The target is an anti-sigma factor antagonist from Succinivibrionaceae.

Target sequence: MQVTTSKLENKTLFAIDGRIDATTAPQLENTMLGKTQEASEAVLVDFSNVEYISSAGLRTMLKLAKLCNSKKLALRLFGLKPNVLEVFKVSGFSGIIKINADLNEALSSL

Starting binder: SSEEKKIYKEIAKKAEEIFYEALEEAEKNGDDDPEVTGVMSAHDYVLEVIKKNPSPKEVVKKAFQKLLKKVLKN

The predicted pose of the binder on its target:
Amino acid sequence: MQVTTSKLENKTLFAIDGRIDATTAPQLENTMLGKTQEASEAVLVDFSNVEYISSAGLRTMLKLAKLCNSKKLALRLFGLKPNVLEVFKVSGFSGIIKINADLNEALSSL
Amino acid sequence: SSEEKKIYKEIAKKAEEIFYEALEEAEKNGDDDPEVTGVMSAHDYVLEVIKKNPSPKEVVKKAFQKLLKKVLKN
């Protein structure tokens, strides 16, 4: 699992590649929560290369959402593959965390 | 539908009980985010209920989303 951080204007973009599970979630959490402390407008998370997410990954995404909410930052996830999107939908997380089809849709929703 | 609503309200009440029990235990154990830990315990219960009885999941999801919103507000 790899996570890349970049800036898009005043927005922070995380790109995740691989599996998000109990083994990989701690690194992802440390990177995203740490970089989000310095974010200013919005946090965007690219899921297009995410193959799998476990409950540990959902926990990490909830911690990120909580931090963004406390800092008044918009949060958008995008590019979720059907199997990963289903995990968010079944659990009800998709009703609380905004998910878009792609980067352009996420940017338009801001 | 009235009987279905009653059953799912009872499941939602159980999920909330699990949330507060897990929250209290996480606080006692010095957890780094007890509210998130609590809601993830409730989530595990909700998923188990939905897996066993998938048709009438929307009331259960709404009750769980209420717990999620509570955690997001801090």

All structures and binding changes described here are computed predictions for each variant, not measurements.

## Variant 1

The starting binder, our first template, changes K to R at position 14, K to P at 66 and K to Q at 73. Only K73 reaches the target, grazing its N69. Predicted affinity falls, and no reliable complex emerges. Proline lacks the backbone hydrogen that a helix needs, so it may disrupt binder helix 3.

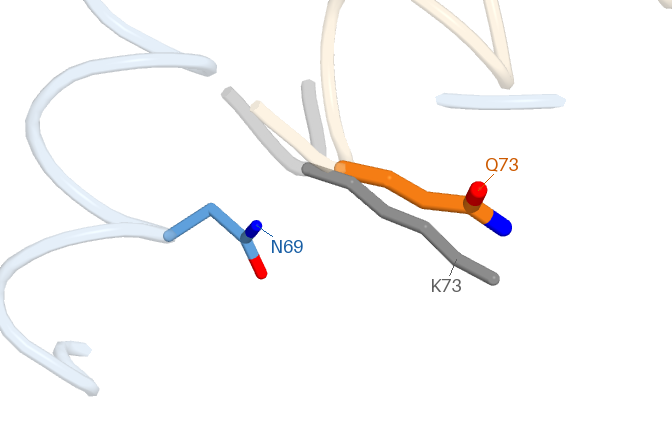
K to Q at position 73 beside target N69, with the old side chain gray, the new one orange and the target blue. Here and below, any dashes link polar atoms that lie close in one sampled model; the text counts only contacts that most of the models share.

## Variant 2

The changes are D to E at position 31, F to W at 64 and Q to T at 65. D31 forms a salt bridge with target R59, and F64 rests against target S91 and F93. Q65 contacts target G92 and I96, hydrogen bonding to the glycine's backbone. The predicted loss is large, leaving the binding mode uncertain. Tryptophan may be too bulky, or threonine too short for that bond.

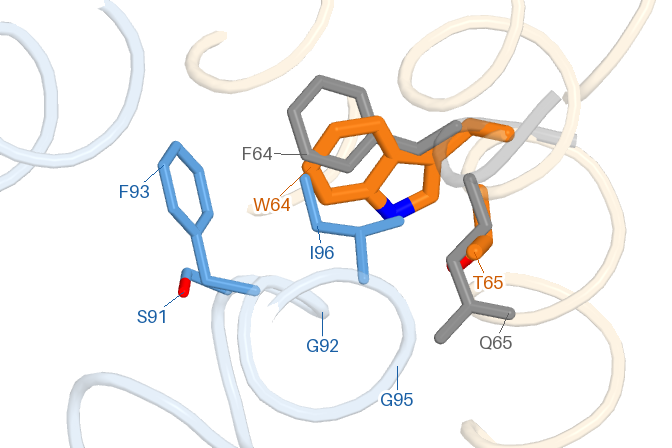
F to W at position 64 and Q to T at 65, near target S91, G92, F93 and I96.

## Variant 3

K to D at position 61 accompanies Q to N at 65. K61 brushes target K89 and V90, while Q65 bonds to target G92. This variant is predicted to bind far more weakly and cannot be placed reliably. Asparagine keeps the amide but may lack the reach, although the charge reversal could also contribute.

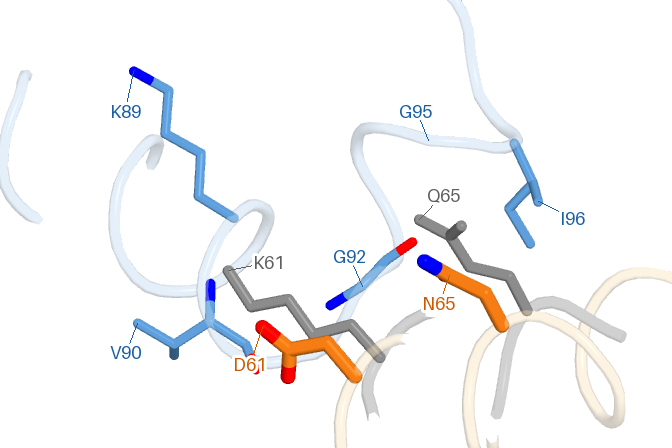
Q to N at position 65 and K to D at 61, near target K89, V90 and G92.

## Variant 4

Here M to A at position 40 joins L to V at 68 and N to G at 74. M40 lies against target S55, L58 and R59, L68 meets target L62, F93 and I96, and N74 skims target K66. The modelled interface deteriorates, with no dependable arrangement. Smaller side chains probably leave the target's hydrophobic surface poorly covered.

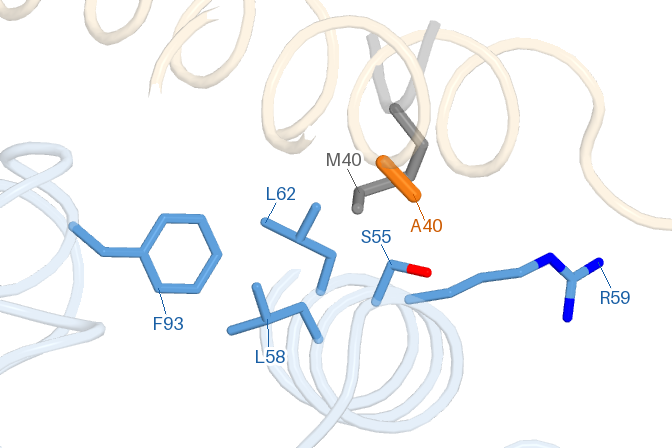
M to A at position 40, facing target S55, L58 and R59.

## Variant 5

The binder's loop changes D to E at positions 31 and 33, which form salt bridges with target R59 and K66, respectively. Predicted affinity falls, and the new contacts are uncertain. Since charge is preserved, side-chain length or loop shape may matter.

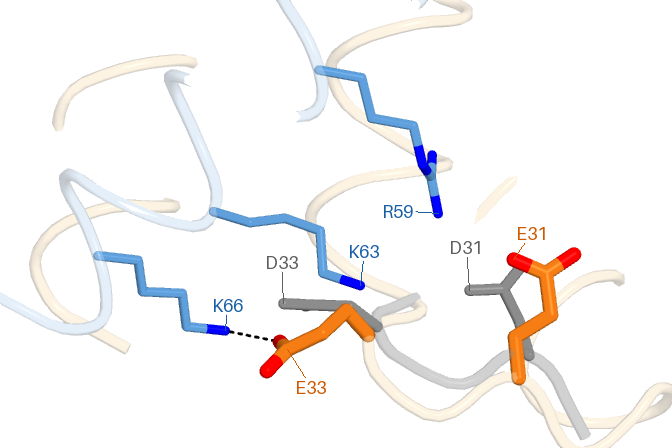
D to E at positions 31 and 33, near target R59, K63 and K66.

## Variant 6

D to L at position 31 and Q to D at 65 replace the partners of target R59 and G92. The design is predicted to bind far worse, without a settled position on the target. Leucine cannot form a salt bridge, and aspartate cannot donate a hydrogen bond as glutamine does, so either change could be responsible.

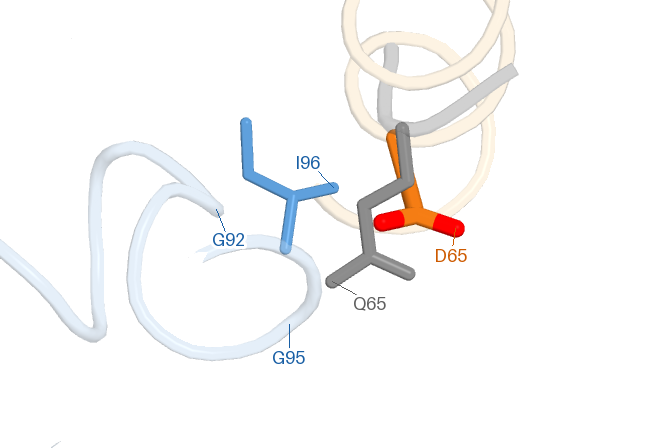
Q to D at position 65, beside target G92, G95 and I96.

## Variant 7

This variant combines D to N at position 32, M to F at 40 and F to L at 64. D32 pairs with target R59 and K63, though near the like-charged target E29. M40 and F64 cover the surface around target L58 and F93. Predicted affinity falls sharply, and no trustworthy complex results. Lost charge and altered packing are both plausible causes.

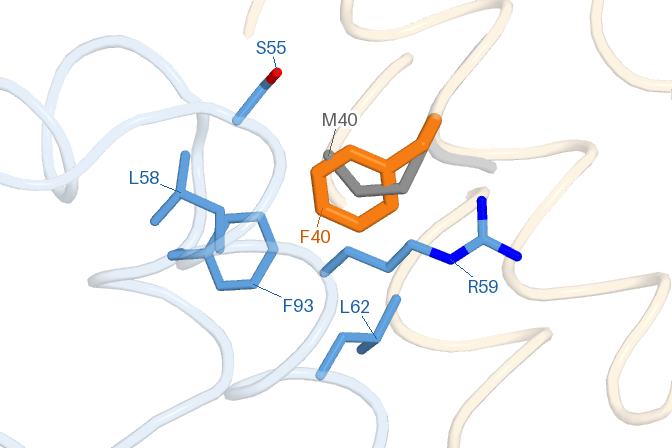
M to F at position 40, among target S55, L58, R59 and F93.

## Variant 8

The changes are I to N at position 7, L to M at 47 and L to I at 72. I7 has no stable target contact, L47 meets target S91, and L72 contacts target L62, A65, K66 and I96, with a backbone hydrogen bond to target N69.

The modelled interface improves, and this becomes the template. M47 also reaches target V90, I72 trades packing against target K66 for N69, and binder H43 loses target F93. Methionine's flexible reach may help, but its effect is not isolated.

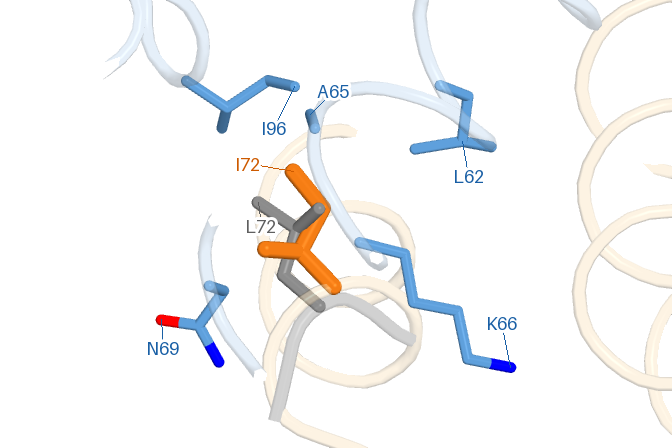
L to I at position 72, among target L62, A65, K66, N69 and I96.

## Variant 9

Q to N at position 65 comes with I to M at 72. Q65 bonds to target G92, and I72 sits among target L62, A65, N69 and I96. The result is a predicted loss. N65 only grazes target G92, M72 exchanges target L62 for K66, and binder K69 leaves target I96. The missing hydrogen bond again suggests that glutamine's length matters.

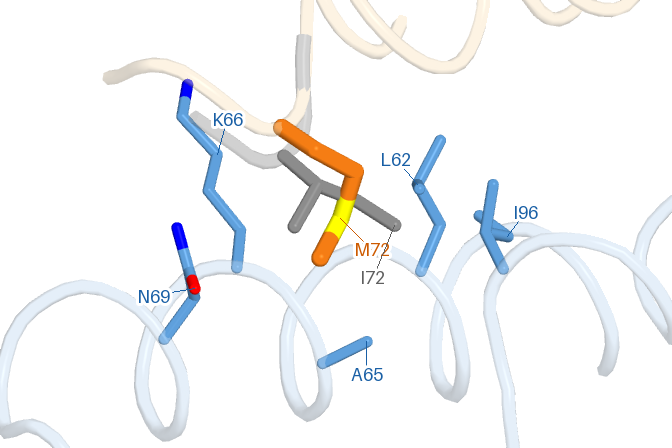
I to M at position 72, near target L62, K66 and N69.

## Variant 10

The template receives K to R at position 14, K to A at 61 and K to N at 73. In this template, K61 hydrogen bonds to the backbone of target K89 and lies against target V90. K14 is off the interface, and K73 brushes target N69. Predicted affinity falls. A61 keeps only glancing contacts, a likely cost that new packing by binder H43, L68 and V71 does not offset.

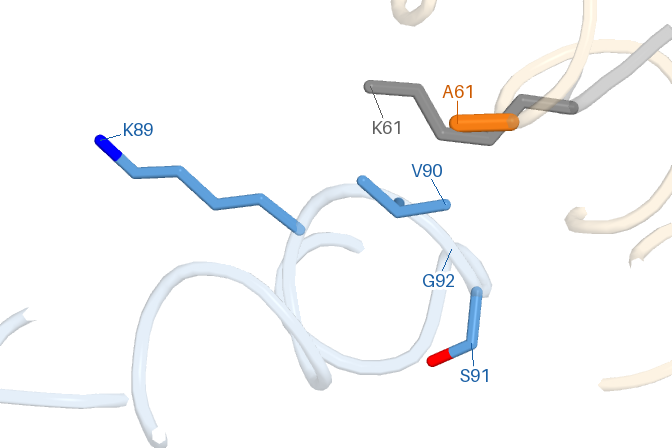
K to A at position 61, beside target K89 and V90.

## Variant 11

Binder helix 2 takes V to A at position 36, M to W at 40 and M to L at 47. V36 contacts target R59, L62 and K63, M40 meets target S55 and R59, and M47 covers target V90 and S91. The modelled interface deteriorates greatly, leaving no credible placement. Alanine may open a gap while tryptophan crowds its neighbors.

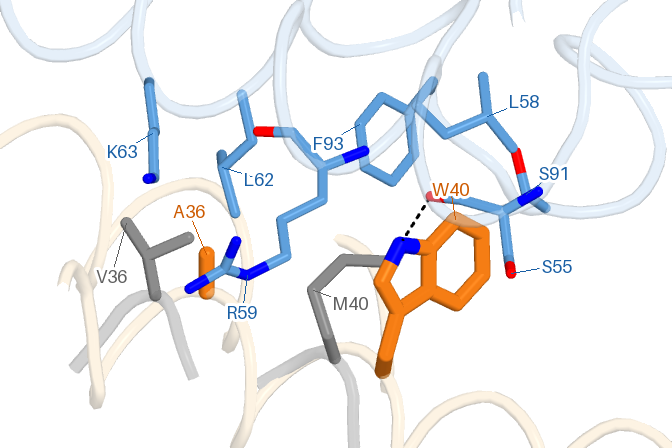
M to W at position 40 and V to A at 36, near target S55, R59, L62 and K63.

## Variant 12

N to G at position 53 joins K to A at 61 and K to L at 62. Only K61 engages the target, at its K89 and V90. The variant is predicted to bind more weakly. A61 loses the hydrogen bond, and a new salt bridge from binder K57 to target E86 apparently fails to compensate.

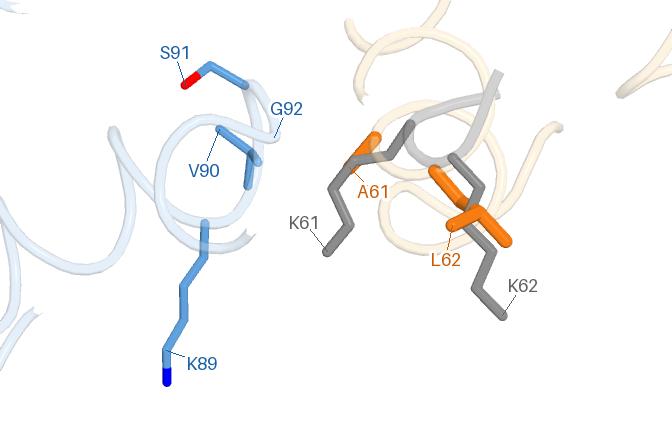
K to A at position 61 and K to L at 62, with target K89 through G92.

## Variant 13

The changes are V to L at position 36, against target R59, L62 and K63, and K to E at 69, against target I96. Predicted affinity falls. Both residues keep their partners, so their contacts offer no clear explanation. Elsewhere, binder D44 gains a hydrogen bond to target S55, while binder I72 loses its bond to target N69.

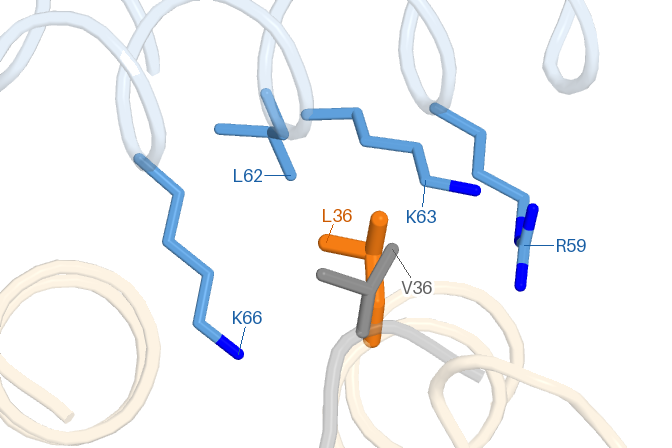
V to L at position 36, facing target R59, L62 and K63.

## Variant 14

M to Q at position 40 accompanies L to F at 68. M40 meets target S55 and R59, and L68 nestles against target L62, F93 and I96. A large predicted loss follows, with the complex unresolved. Glutamine may be too polar for its site, or phenylalanine too large.

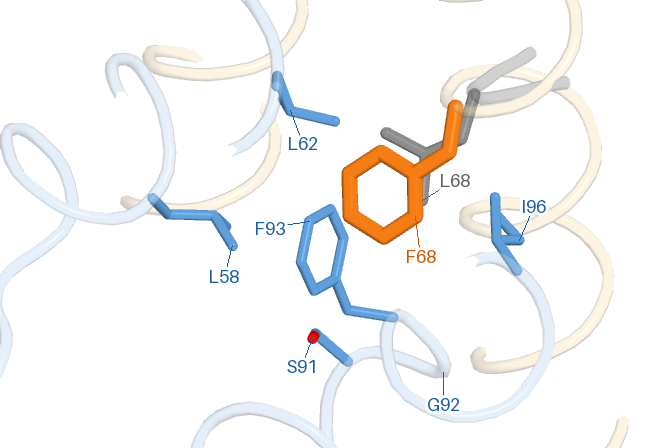
L to F at position 68, among target L62, F93 and I96.

## Variant 15

D to S at position 44 and N to S at 74 alter residues that only skim target S55 and K66, respectively. The design is predicted to bind far more tightly and becomes the template.

S74 hydrogen bonds to target K66, whereas S44 makes no lasting contact. Binder H43 and F64 both gain packing against target F93, although I72 loses target I96. The new bond and aromatic packing plausibly explain the gain, but neither serine can be credited alone.

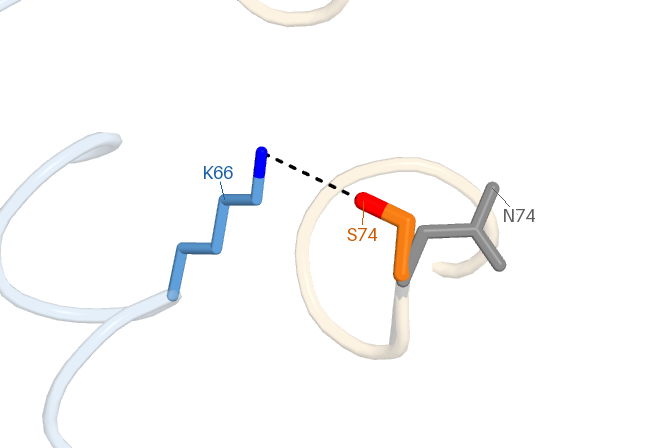
N to S at position 74, beside target K66.

## Variant 16

This variant combines K to R at position 14, V to A at 39 and K to R at 51. V39 lightly touches target L62, and neither lysine has a steady target partner. Predicted affinity rises, and all three changes enter the template. Their own contacts stay the same, but binder D33 now packs against target K66 and I72 regains target I96. The smaller alanine may let neighbors settle closer.

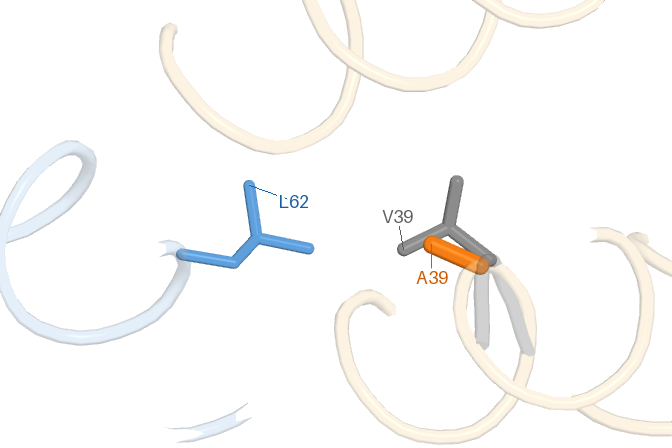
V to A at position 39, near target L62.

## Variant 17

E to N at position 16 comes with I to A at 50 and K to Q at 73. E16 is off the interface, while I50 and K73 graze target V90 and N69, respectively. The design is predicted to bind worse. Q73 still brushes target N69, but A50 loses contact and binder D33 no longer packs against target K66. These small shifts leave the cause unclear.

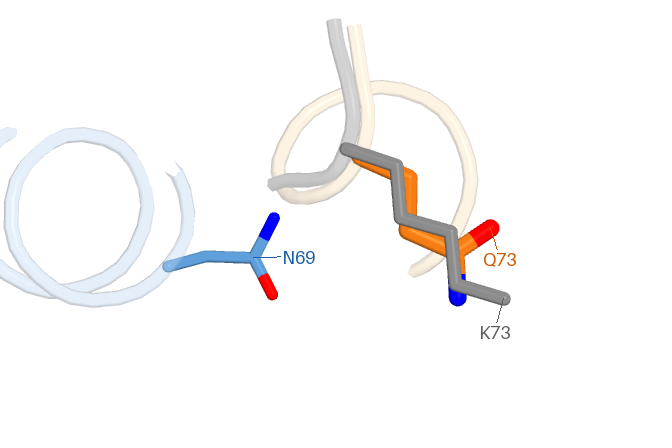
K to Q at position 73, next to target N69.

## Variant 18

The changes are V to I at position 49, K to A at 61 and S to N at 74. V49 has no stable target contact, K61 bonds to target K89 and lies across target V90 and S91, and S74 bonds to target K66. Predicted affinity falls steeply. Both hydrogen bonds disappear, as does some packing by binder D33, H43 and Q65. Loosening helix 3 at separate points probably compounds the cost.

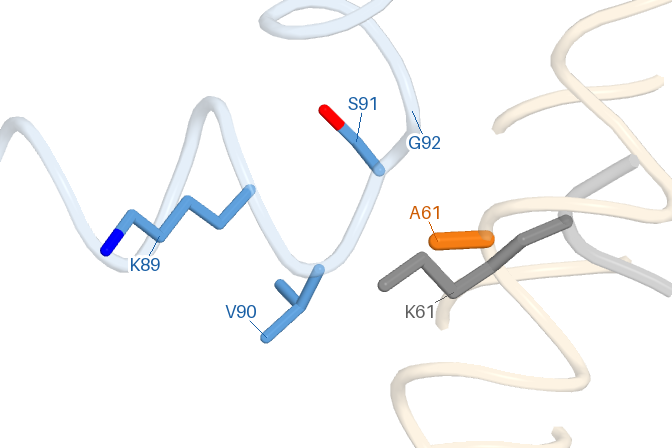
K to A at position 61, near target K89, V90 and S91.

## What the predictions favor

The best design is variant 16, which also carries the changes of variants 8 and 15 and is predicted to bind far better than the starting binder.

Final binder: SSEEKKNYKEIAKRAEEIFYEALEEAEKNGDDDPEVTGAMSAHSYVMEVIRKNPSPKEVVKKAFQKLLKKVIKS

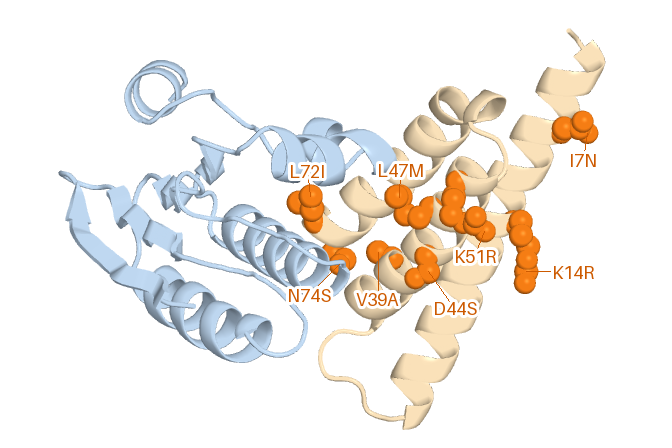
The final complex, with the target pale blue, the binder pale orange and side chains that differ from the start as orange spheres.

The predictions favor a closely fitted hydrophobic face, with binder V36, M40, M47, F64, L68 and I72 covering the region of target L58, L62, V90, F93 and I96, assisted by H43. Acidic binder residues at 32, 33 and 35 complement target K63 and K66, and T37 hydrogen bonds to target R59. Long polar side chains, K61 and Q65, reach the target backbone at K89 and G92, while a small serine at 74 suits target K66.

The predictions disfavor shortening binder residues 61 or 65, placing larger aromatics at 40, 64 or 68, shrinking the central hydrophobic residues, altering the loop aspartates and putting proline in helix 3. Because every variant combines changes, each of these preferences remains an inference.